Student: What is the target, and where does the antibody sit on it?

Tutor: It is an endonuclease VII domain-containing protein from Streptomyces, possibly just one domain of it. The site is the end of a helix and the loop that follows.

Student: Here is the target sequence: MHLYKITPEQYSQLLEAQGGVCAICGRPPEERKRLAVDHCHSTHVVRALLCTACNLTVGRYERYHEAVAAYLAAYGSGNPLLKP

And the starting antibody Fv, numbered sequentially along each chain: VH: DVQLQESGPSLVKPSQTLSLTCSVTGDSVTNISLSWIRKFPGNRLEYMGFVLVSLVKHYNPSLKSRISITRDTSKNQYYLDLNSVTTEDTATYYCANMLSDYWGQGTLVTVSA VL: DIVLTQSPATLSVTPGNSVSLSCRASQSVSSYLHWYQQKSHESPRLLIKYAKERASGIPSRFSGSGSGTDFTLSINSVETEDFGMYFCQQFRDNPWTFGGGTKLEIK

Predicted complex (target, then binder):
Amino acid sequence: MHLYKITPEQYSQLLEAQGGVCAICGRPPEERKRLAVDHCHSTHVVRALLCTACNLTVGRYERYHEAVAAYLAAYGSGNPLLKP
Amino acid sequence: DVQLQESGPSLVKPSQTLSLTCSVTGDSVTNISLSWIRKFPGNRLEYMGFVLVSLVKHYNPSLKSRISITRDTSKNQYYLDLNSVTTEDTATYYCANMLSDYWGQGTLVTVSA
Amino acid sequence: DIVLTQSPATLSVTPGNSVSLSCRASQSVSSYLHWYQQKSHESPRLLIKYAKERASGIPSRFSGSGSGTDFTLSINSVETEDFGMYFCQQFRDNPWTFGGGTKLEIK
């Protein structure tokens, strides 16, 4: 059994358990699209089915979460260059 | 083979918290994403919200400051809490799985002084 | 919120005749629409999923059609057990919403 591949039956089980919607945003996929199989790239485990947008969001969060945290901490009260 | 059953008080006073239980048999709550739906007098249905097996929660925005859906895996139950109820919260409350092919029997809750 | 408008509100039919129930969405829901039947004192029963797919155990006299904003539930040769309320429900956008229902009653 491949950690990245799941059978059509396994896919259907995940989809049914999620009610046909993305496991993060709760929206169904765009017309004529499937929810993507998300997996952890470091551990190779399958996590859940995500829409394209949420799949990209998870990938970007995993890559940039520390930078995003620092950014929001730096500018949470506005940009210092714009204060009177 | 999955069965859902709602339980809780049938009468709640205004301003109190409505608390209901959805008991699950035939499968573990860790495998079942669950939703709460209510039916008002006059046959109007409202989707209150759902909780995915991951515990990601999606609430109807009209209820989001008042609603909480939680679960207890040791008791194999889901819960609905609705704060600060008024008489307009009088309804029959249902739990259902996400696909909505398994429903509880419903429980009528009346909010009255 | 996406509003689902069901018509007619009440439909009187003689058993054996066929009927069509309408559900119109205020904006496109694609195919992300379910149909339910609810008889007196019972829980809703899923009839049609994804606009067109009969749920498990649903008789073939029930069928669904439509996409986008206009949806139809058809019942060929209505039986006495079919009388009750019928609701459509979209799951495209939060909050998920139901139509106001159509009451199917004996003529």

How are changes judged?

Tutor: Structures and outcomes alike are computed, not measured, so every effect on binding is a prediction. Each variant is built on the best design so far, the incumbent, and compared with it.

Student: What happens with light-chain tyrosine 32 to phenylalanine?

Tutor: It is inferior by the score. In CDR-L1, tyrosine lies against the target's Pro28 and Pro29 and hydrogen-bonds to the Pro29 backbone. Phenylalanine meets Arg27 instead, the pose shifts, and heavy-chain Ser33 loses its bond to the target's Ala17. The hydroxyl probably anchors the ring.

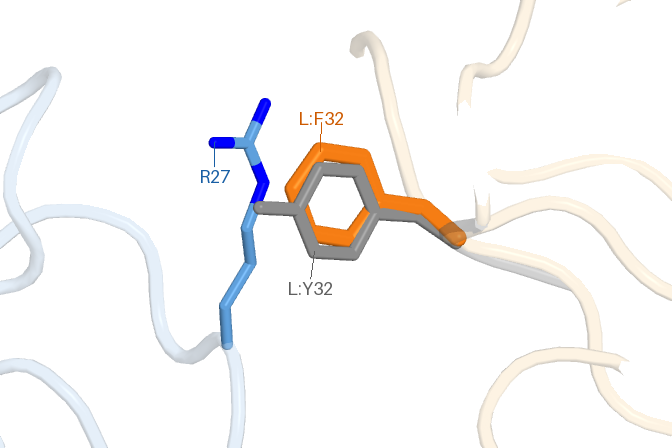
Light-chain tyrosine 32 to phenylalanine near target Arg27, with the old binder laid onto the new pose, the old side chain gray, the new orange and target residues blue. Each close-up shows one of several predicted models, with close polar atoms joined by dashes; only those that persist from model to model count as bonds in the text.

Student: And heavy-chain leucine 34 to tryptophan and leucine 99 to glycine, with light-chain asparagine 94 to histidine?

Tutor: This variant is superior and becomes the incumbent. In CDR-L3, where asparagine had no steady contact, histidine rests against the target's Gly26 and Arg27 and hydrogen-bonds to the Cys25 and Gly26 backbone. Heavy-chain Gly99 gives up leucine's contact with target Glu16, and position 34 stays off the interface. Heavy-chain Ser33 and Ser54 gain bonds to the backbone of target Ala17 and Ala23, respectively. No single change can take the credit.

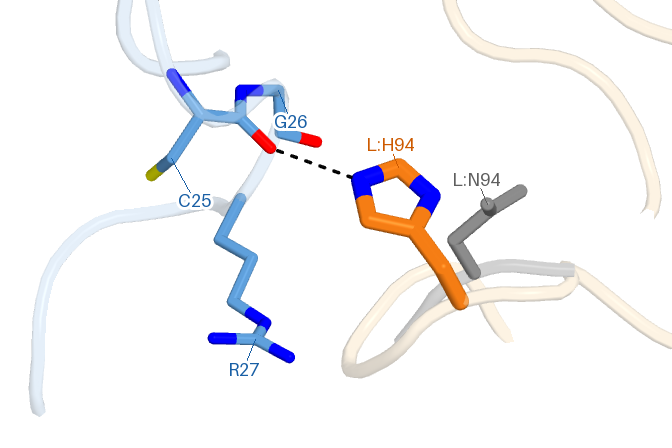
Light-chain asparagine 94 to histidine, with target Cys25, Gly26 and Arg27.

Student: What about heavy-chain glycine 99 to serine?

Tutor: The score is about level, so glycine stays. In CDR-H3, glycine only grazes the target's Gly19, and serine grazes Glu16 too, apparently adding little.

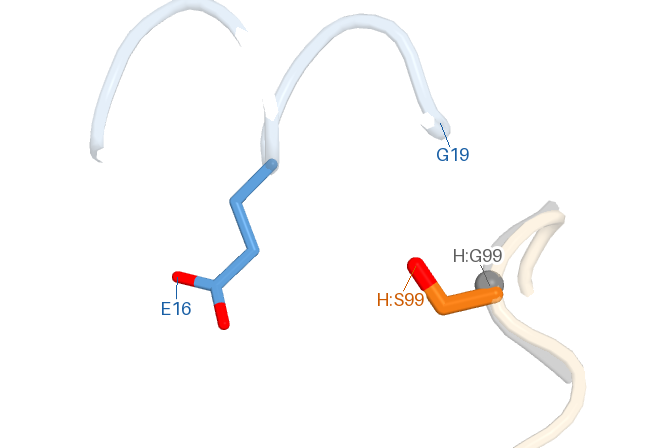
Heavy-chain glycine 99 to serine, with target Glu16 and Gly19.

Student: Heavy-chain valine 56 to alanine and histidine 58 to tyrosine, plus light-chain aspartate 93 to glutamine?

Tutor: Together they are inferior. In CDR-H2, alanine loses most of valine's nonpolar contact with the target's Ile24, while tyrosine keeps the bond to the Ile24 backbone but leaves Gly26. Glutamine, being uncharged, gives up the salt bridge to target Arg27. Any of these could contribute.

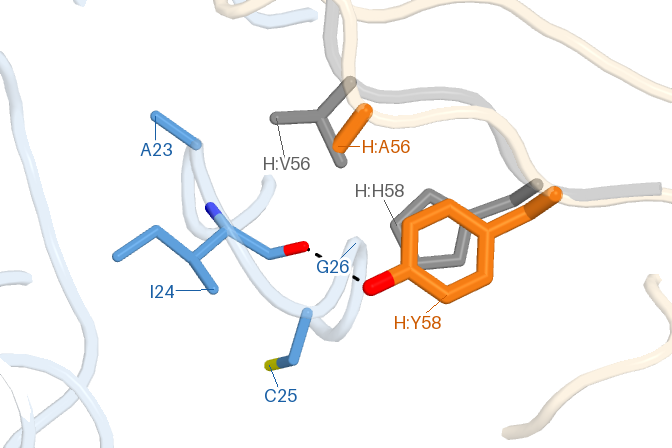
Heavy-chain histidine 58 to tyrosine and valine 56 to alanine, with target Ala23 through Gly26.

Student: How does light-chain histidine 94 to tryptophan fare?

Tutor: By the score, it is inferior. Histidine's bonds and packing along the target's Cys25 to Arg27 vanish, with nothing steady replacing them. The larger ring probably cannot fit against this backbone.

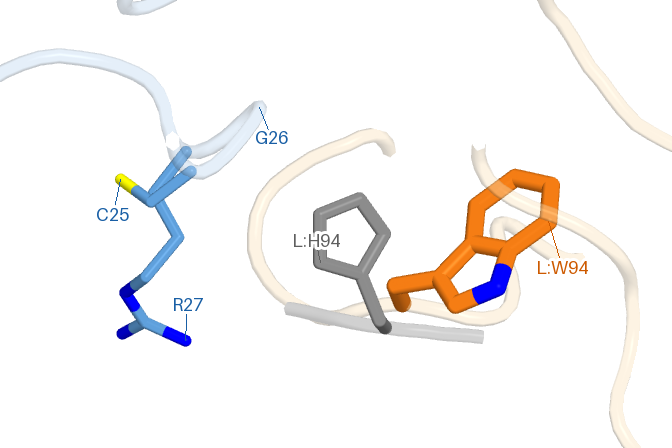
Light-chain histidine 94 to tryptophan, with target Cys25, Gly26 and Arg27.

Student: Take heavy-chain asparagine 31 to tyrosine, serine 33 to aspartate and valine 53 to tryptophan.

Tutor: That combination is inferior. In CDR-H1, aspartate loses both of serine's hydrogen bonds to the target's Ala17. Tyrosine merely brushes Ala17, as asparagine did, and tryptophan loses valine's faint contact there. The missing bonds are a plausible cause, though not an isolated one.

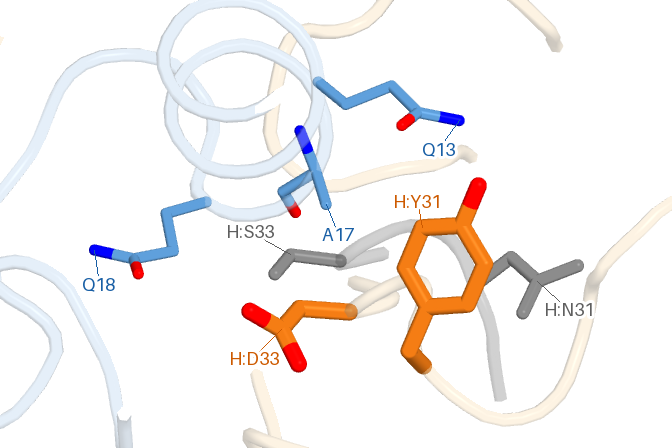
Heavy-chain serine 33 to aspartate and asparagine 31 to tyrosine, with target Gln13, Ala17 and Gln18.

Student: Heavy-chain methionine 98 to serine and glycine 99 to asparagine, with light-chain tyrosine 32 to alanine?

Tutor: The result is far inferior. Alanine has neither ring nor hydroxyl for the target's Pro28 and Pro29, and serine retains little of methionine's contact with Gly19. Asparagine's new bond to the target's Glu16 backbone evidently cannot compensate. Losing tyrosine likely matters, given the phenylalanine result.

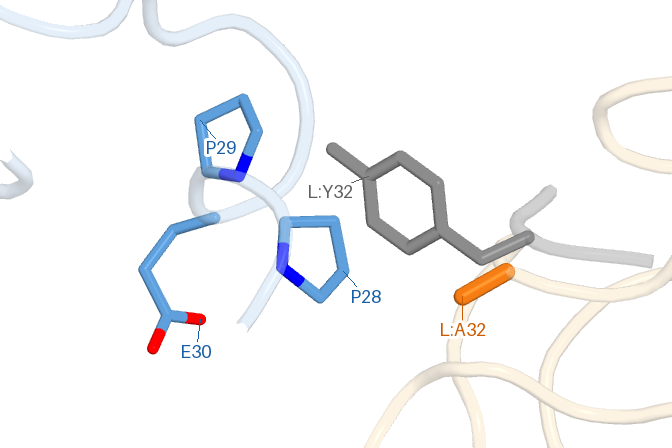
Light-chain tyrosine 32 to alanine, with target Pro28, Pro29 and Glu30.

Student: What does heavy-chain phenylalanine 50 to leucine do?

Tutor: It yields an inferior design. The CDR-H2 ring lies against the target's Gly26, whose lack of a side chain lets a flat surface approach. Leucine loses that contact, and small gains elsewhere do not make up for it.

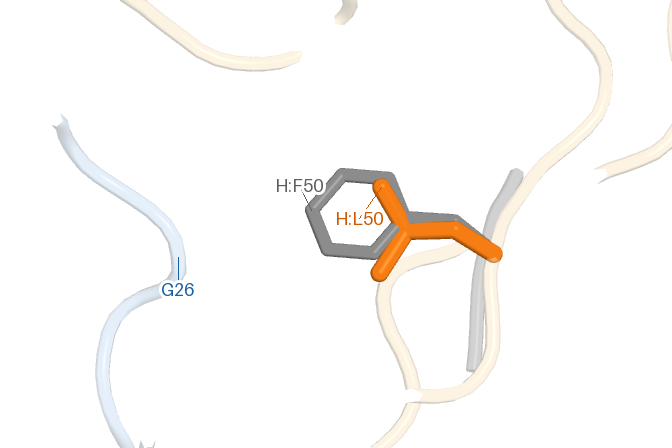
Heavy-chain phenylalanine 50 to leucine, with target Gly26.

Student: And heavy-chain phenylalanine 50 to asparagine?

Tutor: That is inferior too. Asparagine also misses the target's Gly26, and heavy-chain His58 loses its packing there. With both a nonpolar and a polar replacement falling short, the ring's reach and shape seem important.

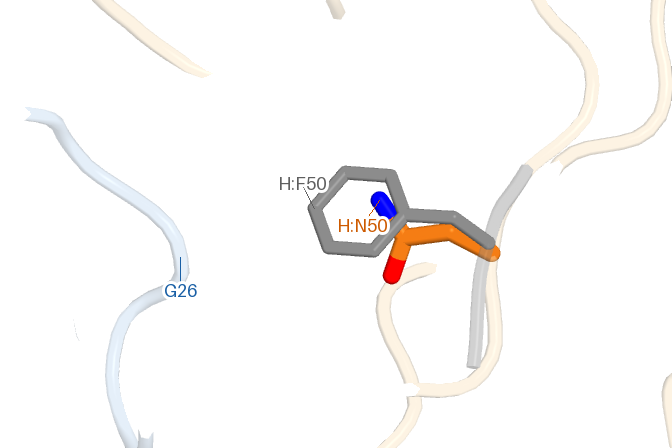
Heavy-chain phenylalanine 50 to asparagine, with target Gly26.

Student: Heavy-chain histidine 58 to tyrosine and serine 100 to leucine, with light-chain histidine 94 to asparagine?

Tutor: The score rates this variant inferior. Tyrosine makes no steady contact this time, asparagine only skims the target's Cys25 to Arg27, and heavy-chain position 100 remains off the interface. Both histidines' backbone bonds disappear together, which may explain it.

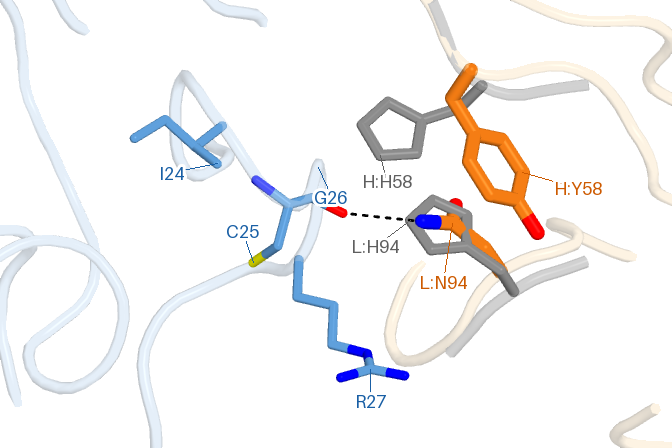
Light-chain histidine 94 to asparagine and heavy-chain histidine 58 to tyrosine, with target Ile24 through Arg27.

Student: What about light-chain serine 30 to histidine?

Tutor: It roughly ties the incumbent and is not kept. Histidine turns a glancing CDR-L1 contact with the target's Glu31 into packing and a hydrogen bond. At the site's edge, such a bond may do little more than replace water.

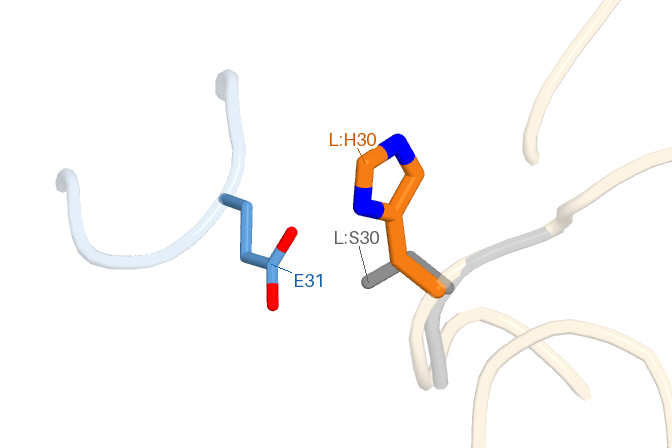
Light-chain serine 30 to histidine, with target Glu31.

Student: Heavy-chain isoleucine 32 to lysine?

Tutor: Lysine is superior by the score and is carried forward. Both residues only brush the target's Ala17, so direct contact does not explain it. Heavy-chain Met98 gains contact with target Val21, and heavy-chain Asp101 no longer sits close to the like-charged target Glu16, so the benefit may be indirect.

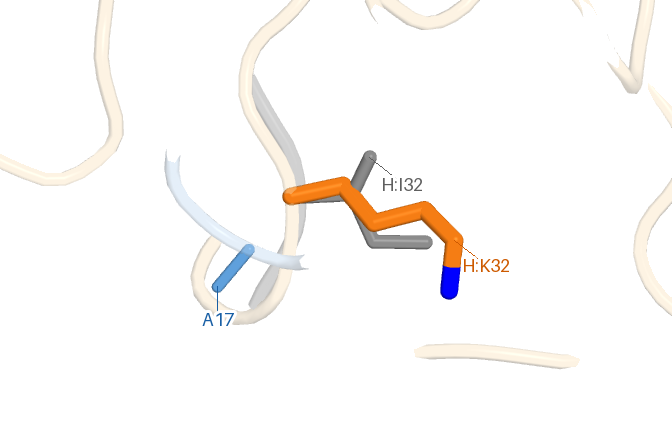
Heavy-chain isoleucine 32 to lysine, with target Ala17.

Student: Light-chain aspartate 93 to histidine?

Tutor: The score hardly moves, and aspartate stays. Histidine loses the salt bridge to the target's Arg27 and gains nothing steady, suggesting that this charge pair is dispensable.

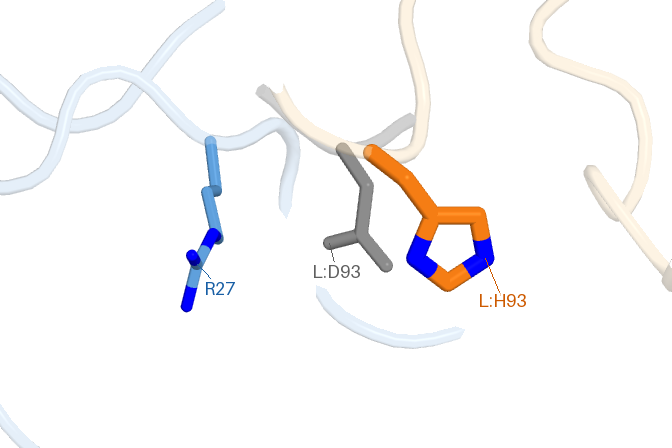
Light-chain aspartate 93 to histidine, with target Arg27.

Student: How about light-chain tryptophan 96 to tyrosine?

Tutor: This gives a superior design, the new incumbent. Tryptophan lay against the target's Val21, whereas tyrosine hydrogen-bonds to the Gly26 backbone and light-chain Phe91 takes over at Val21. Heavy-chain His58 and Met98 lose some packing, but the new bond seems to outweigh that.

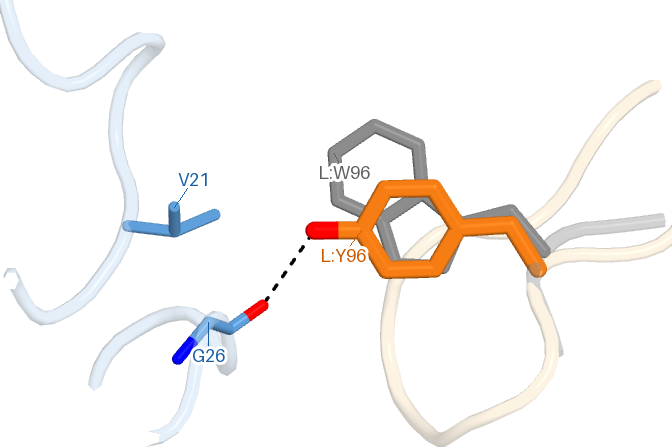
Light-chain tryptophan 96 to tyrosine, with target Val21 and Gly26.

Student: Heavy-chain valine 53 to aspartate, with light-chain aspartate 93 to leucine and tyrosine 96 to tryptophan?

Tutor: By the score, far inferior. Tryptophan gives up the bond to the target's Gly26, and light-chain Phe91 leaves Val21 and Pro28. Aspartate retains valine's contact with target Ala17 but not Gln18, and leucine meets Arg27 without a salt bridge. Heavy-chain Lys32 newly pairs with target Glu16, to no avail. Undoing the tyrosine probably explains part of the drop.

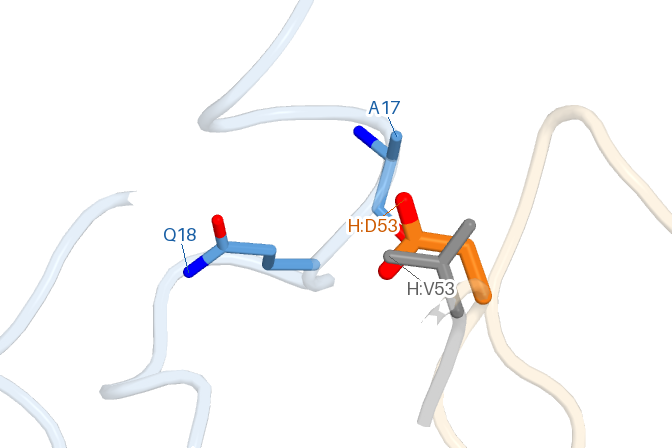
Heavy-chain valine 53 to aspartate, with target Ala17 and Gln18.

Student: And heavy-chain valine 53 to proline?

Tutor: The two are comparable, so valine remains. Proline still meets the target's Ala17, while heavy-chain Leu52 takes over at Gln18. Heavy-chain Ser54 loses its bond to target Ala23, but heavy-chain Met98 gains packing, perhaps balancing it.

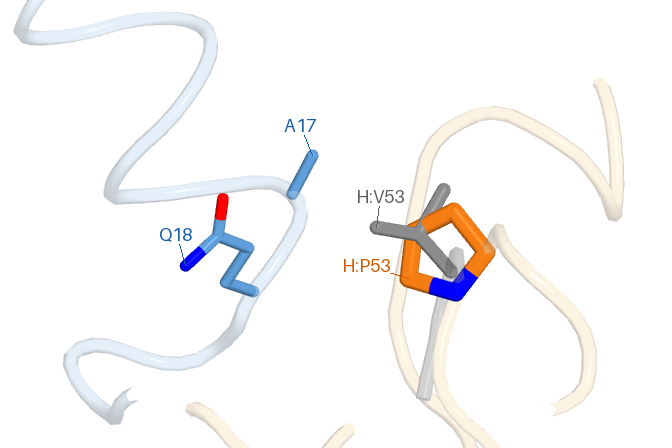
Heavy-chain valine 53 to proline, with target Ala17 and Gln18.

Student: Light-chain tyrosine 96 to aspartate?

Tutor: Aspartate is inferior. It loses the bond to the target's Gly26, and light-chain Phe91 leaves Val21. It is probably too short, and a carboxylate cannot donate a hydrogen bond as a hydroxyl can.

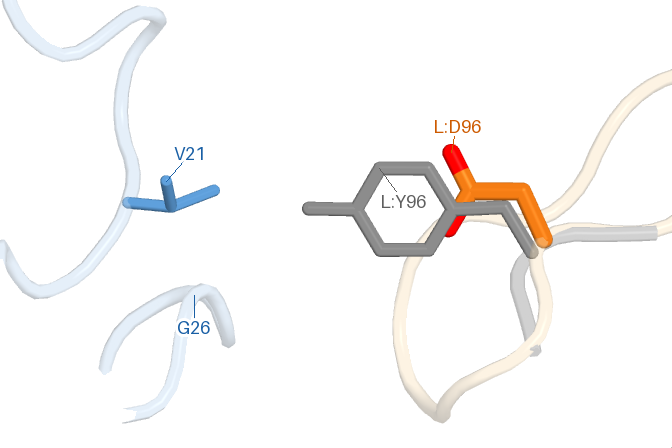
Light-chain tyrosine 96 to aspartate, with target Val21 and Gly26.

Student: Heavy-chain methionine 98 to leucine and serine 100 to glycine, with light-chain histidine 94 to asparagine?

Tutor: This is on a par with the incumbent, which stands. Leucine sits more firmly against the target's Gly19 than methionine did, and heavy-chain position 100 still makes no steady contact. Asparagine loses the packing at target Gly26 and Arg27 but here keeps the Cys25 backbone bond, which may be why it is tolerated.

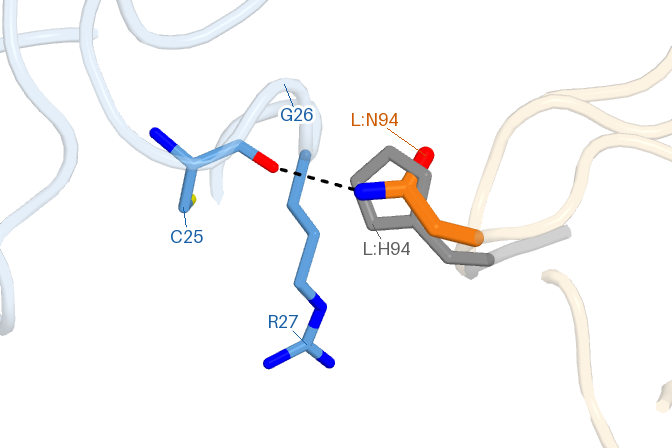
Light-chain histidine 94 to asparagine, with target Cys25, Gly26 and Arg27.

Student: Which design is best overall?

Tutor: It carries heavy-chain Lys32, Trp34 and Gly99 with light-chain His94 and Tyr96. By the score it is far superior to the start, and its predicted interface is confident: VH: DVQLQESGPSLVKPSQTLSLTCSVTGDSVTNKSWSWIRKFPGNRLEYMGFVLVSLVKHYNPSLKSRISITRDTSKNQYYLDLNSVTTEDTATYYCANMGSDYWGQGTLVTVSA VL: DIVLTQSPATLSVTPGNSVSLSCRASQSVSSYLHWYQQKSHESPRLLIKYAKERASGIPSRFSGSGSGTDFTLSINSVETEDFGMYFCQQFRDHPYTFGGGTKLEIK

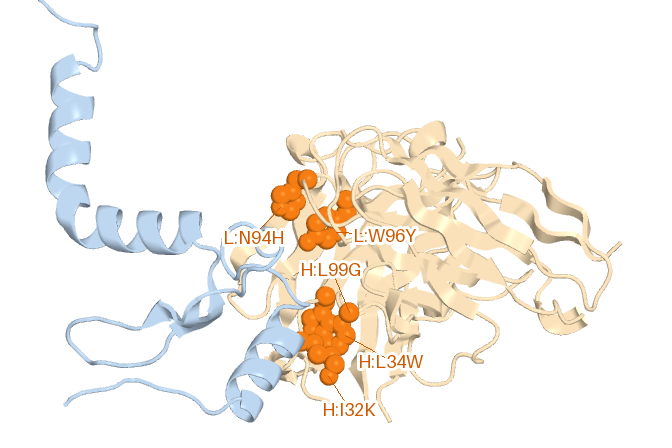
The whole final complex, target pale blue and binder pale orange, with side chains that differ from the start as orange spheres.

Student: So what does this target want from a binder?

Tutor: The predictions favor hydrogen bonds to its exposed backbone, supported by flat rings. On the light chain, that means Tyr32 at the target's Pro28 and Pro29, Tyr96 at Gly26, and a modest-sized polar residue such as His94 at Cys25. On the heavy chain, they favor Phe50 against the target's Gly26 and, for less clear reasons, Lys32. Heavy-chain Ser33 at target Ala17, and Val56 and His58 at target Ile24, look worth keeping, though they are only changed in combinations.

Side-chain bonds to the target's Arg27 and Glu31 appear to count for little. The predictions argue against replacing either light-chain tyrosine, removing the ring at heavy-chain 50, or putting tryptophan's bulk at light-chain 94.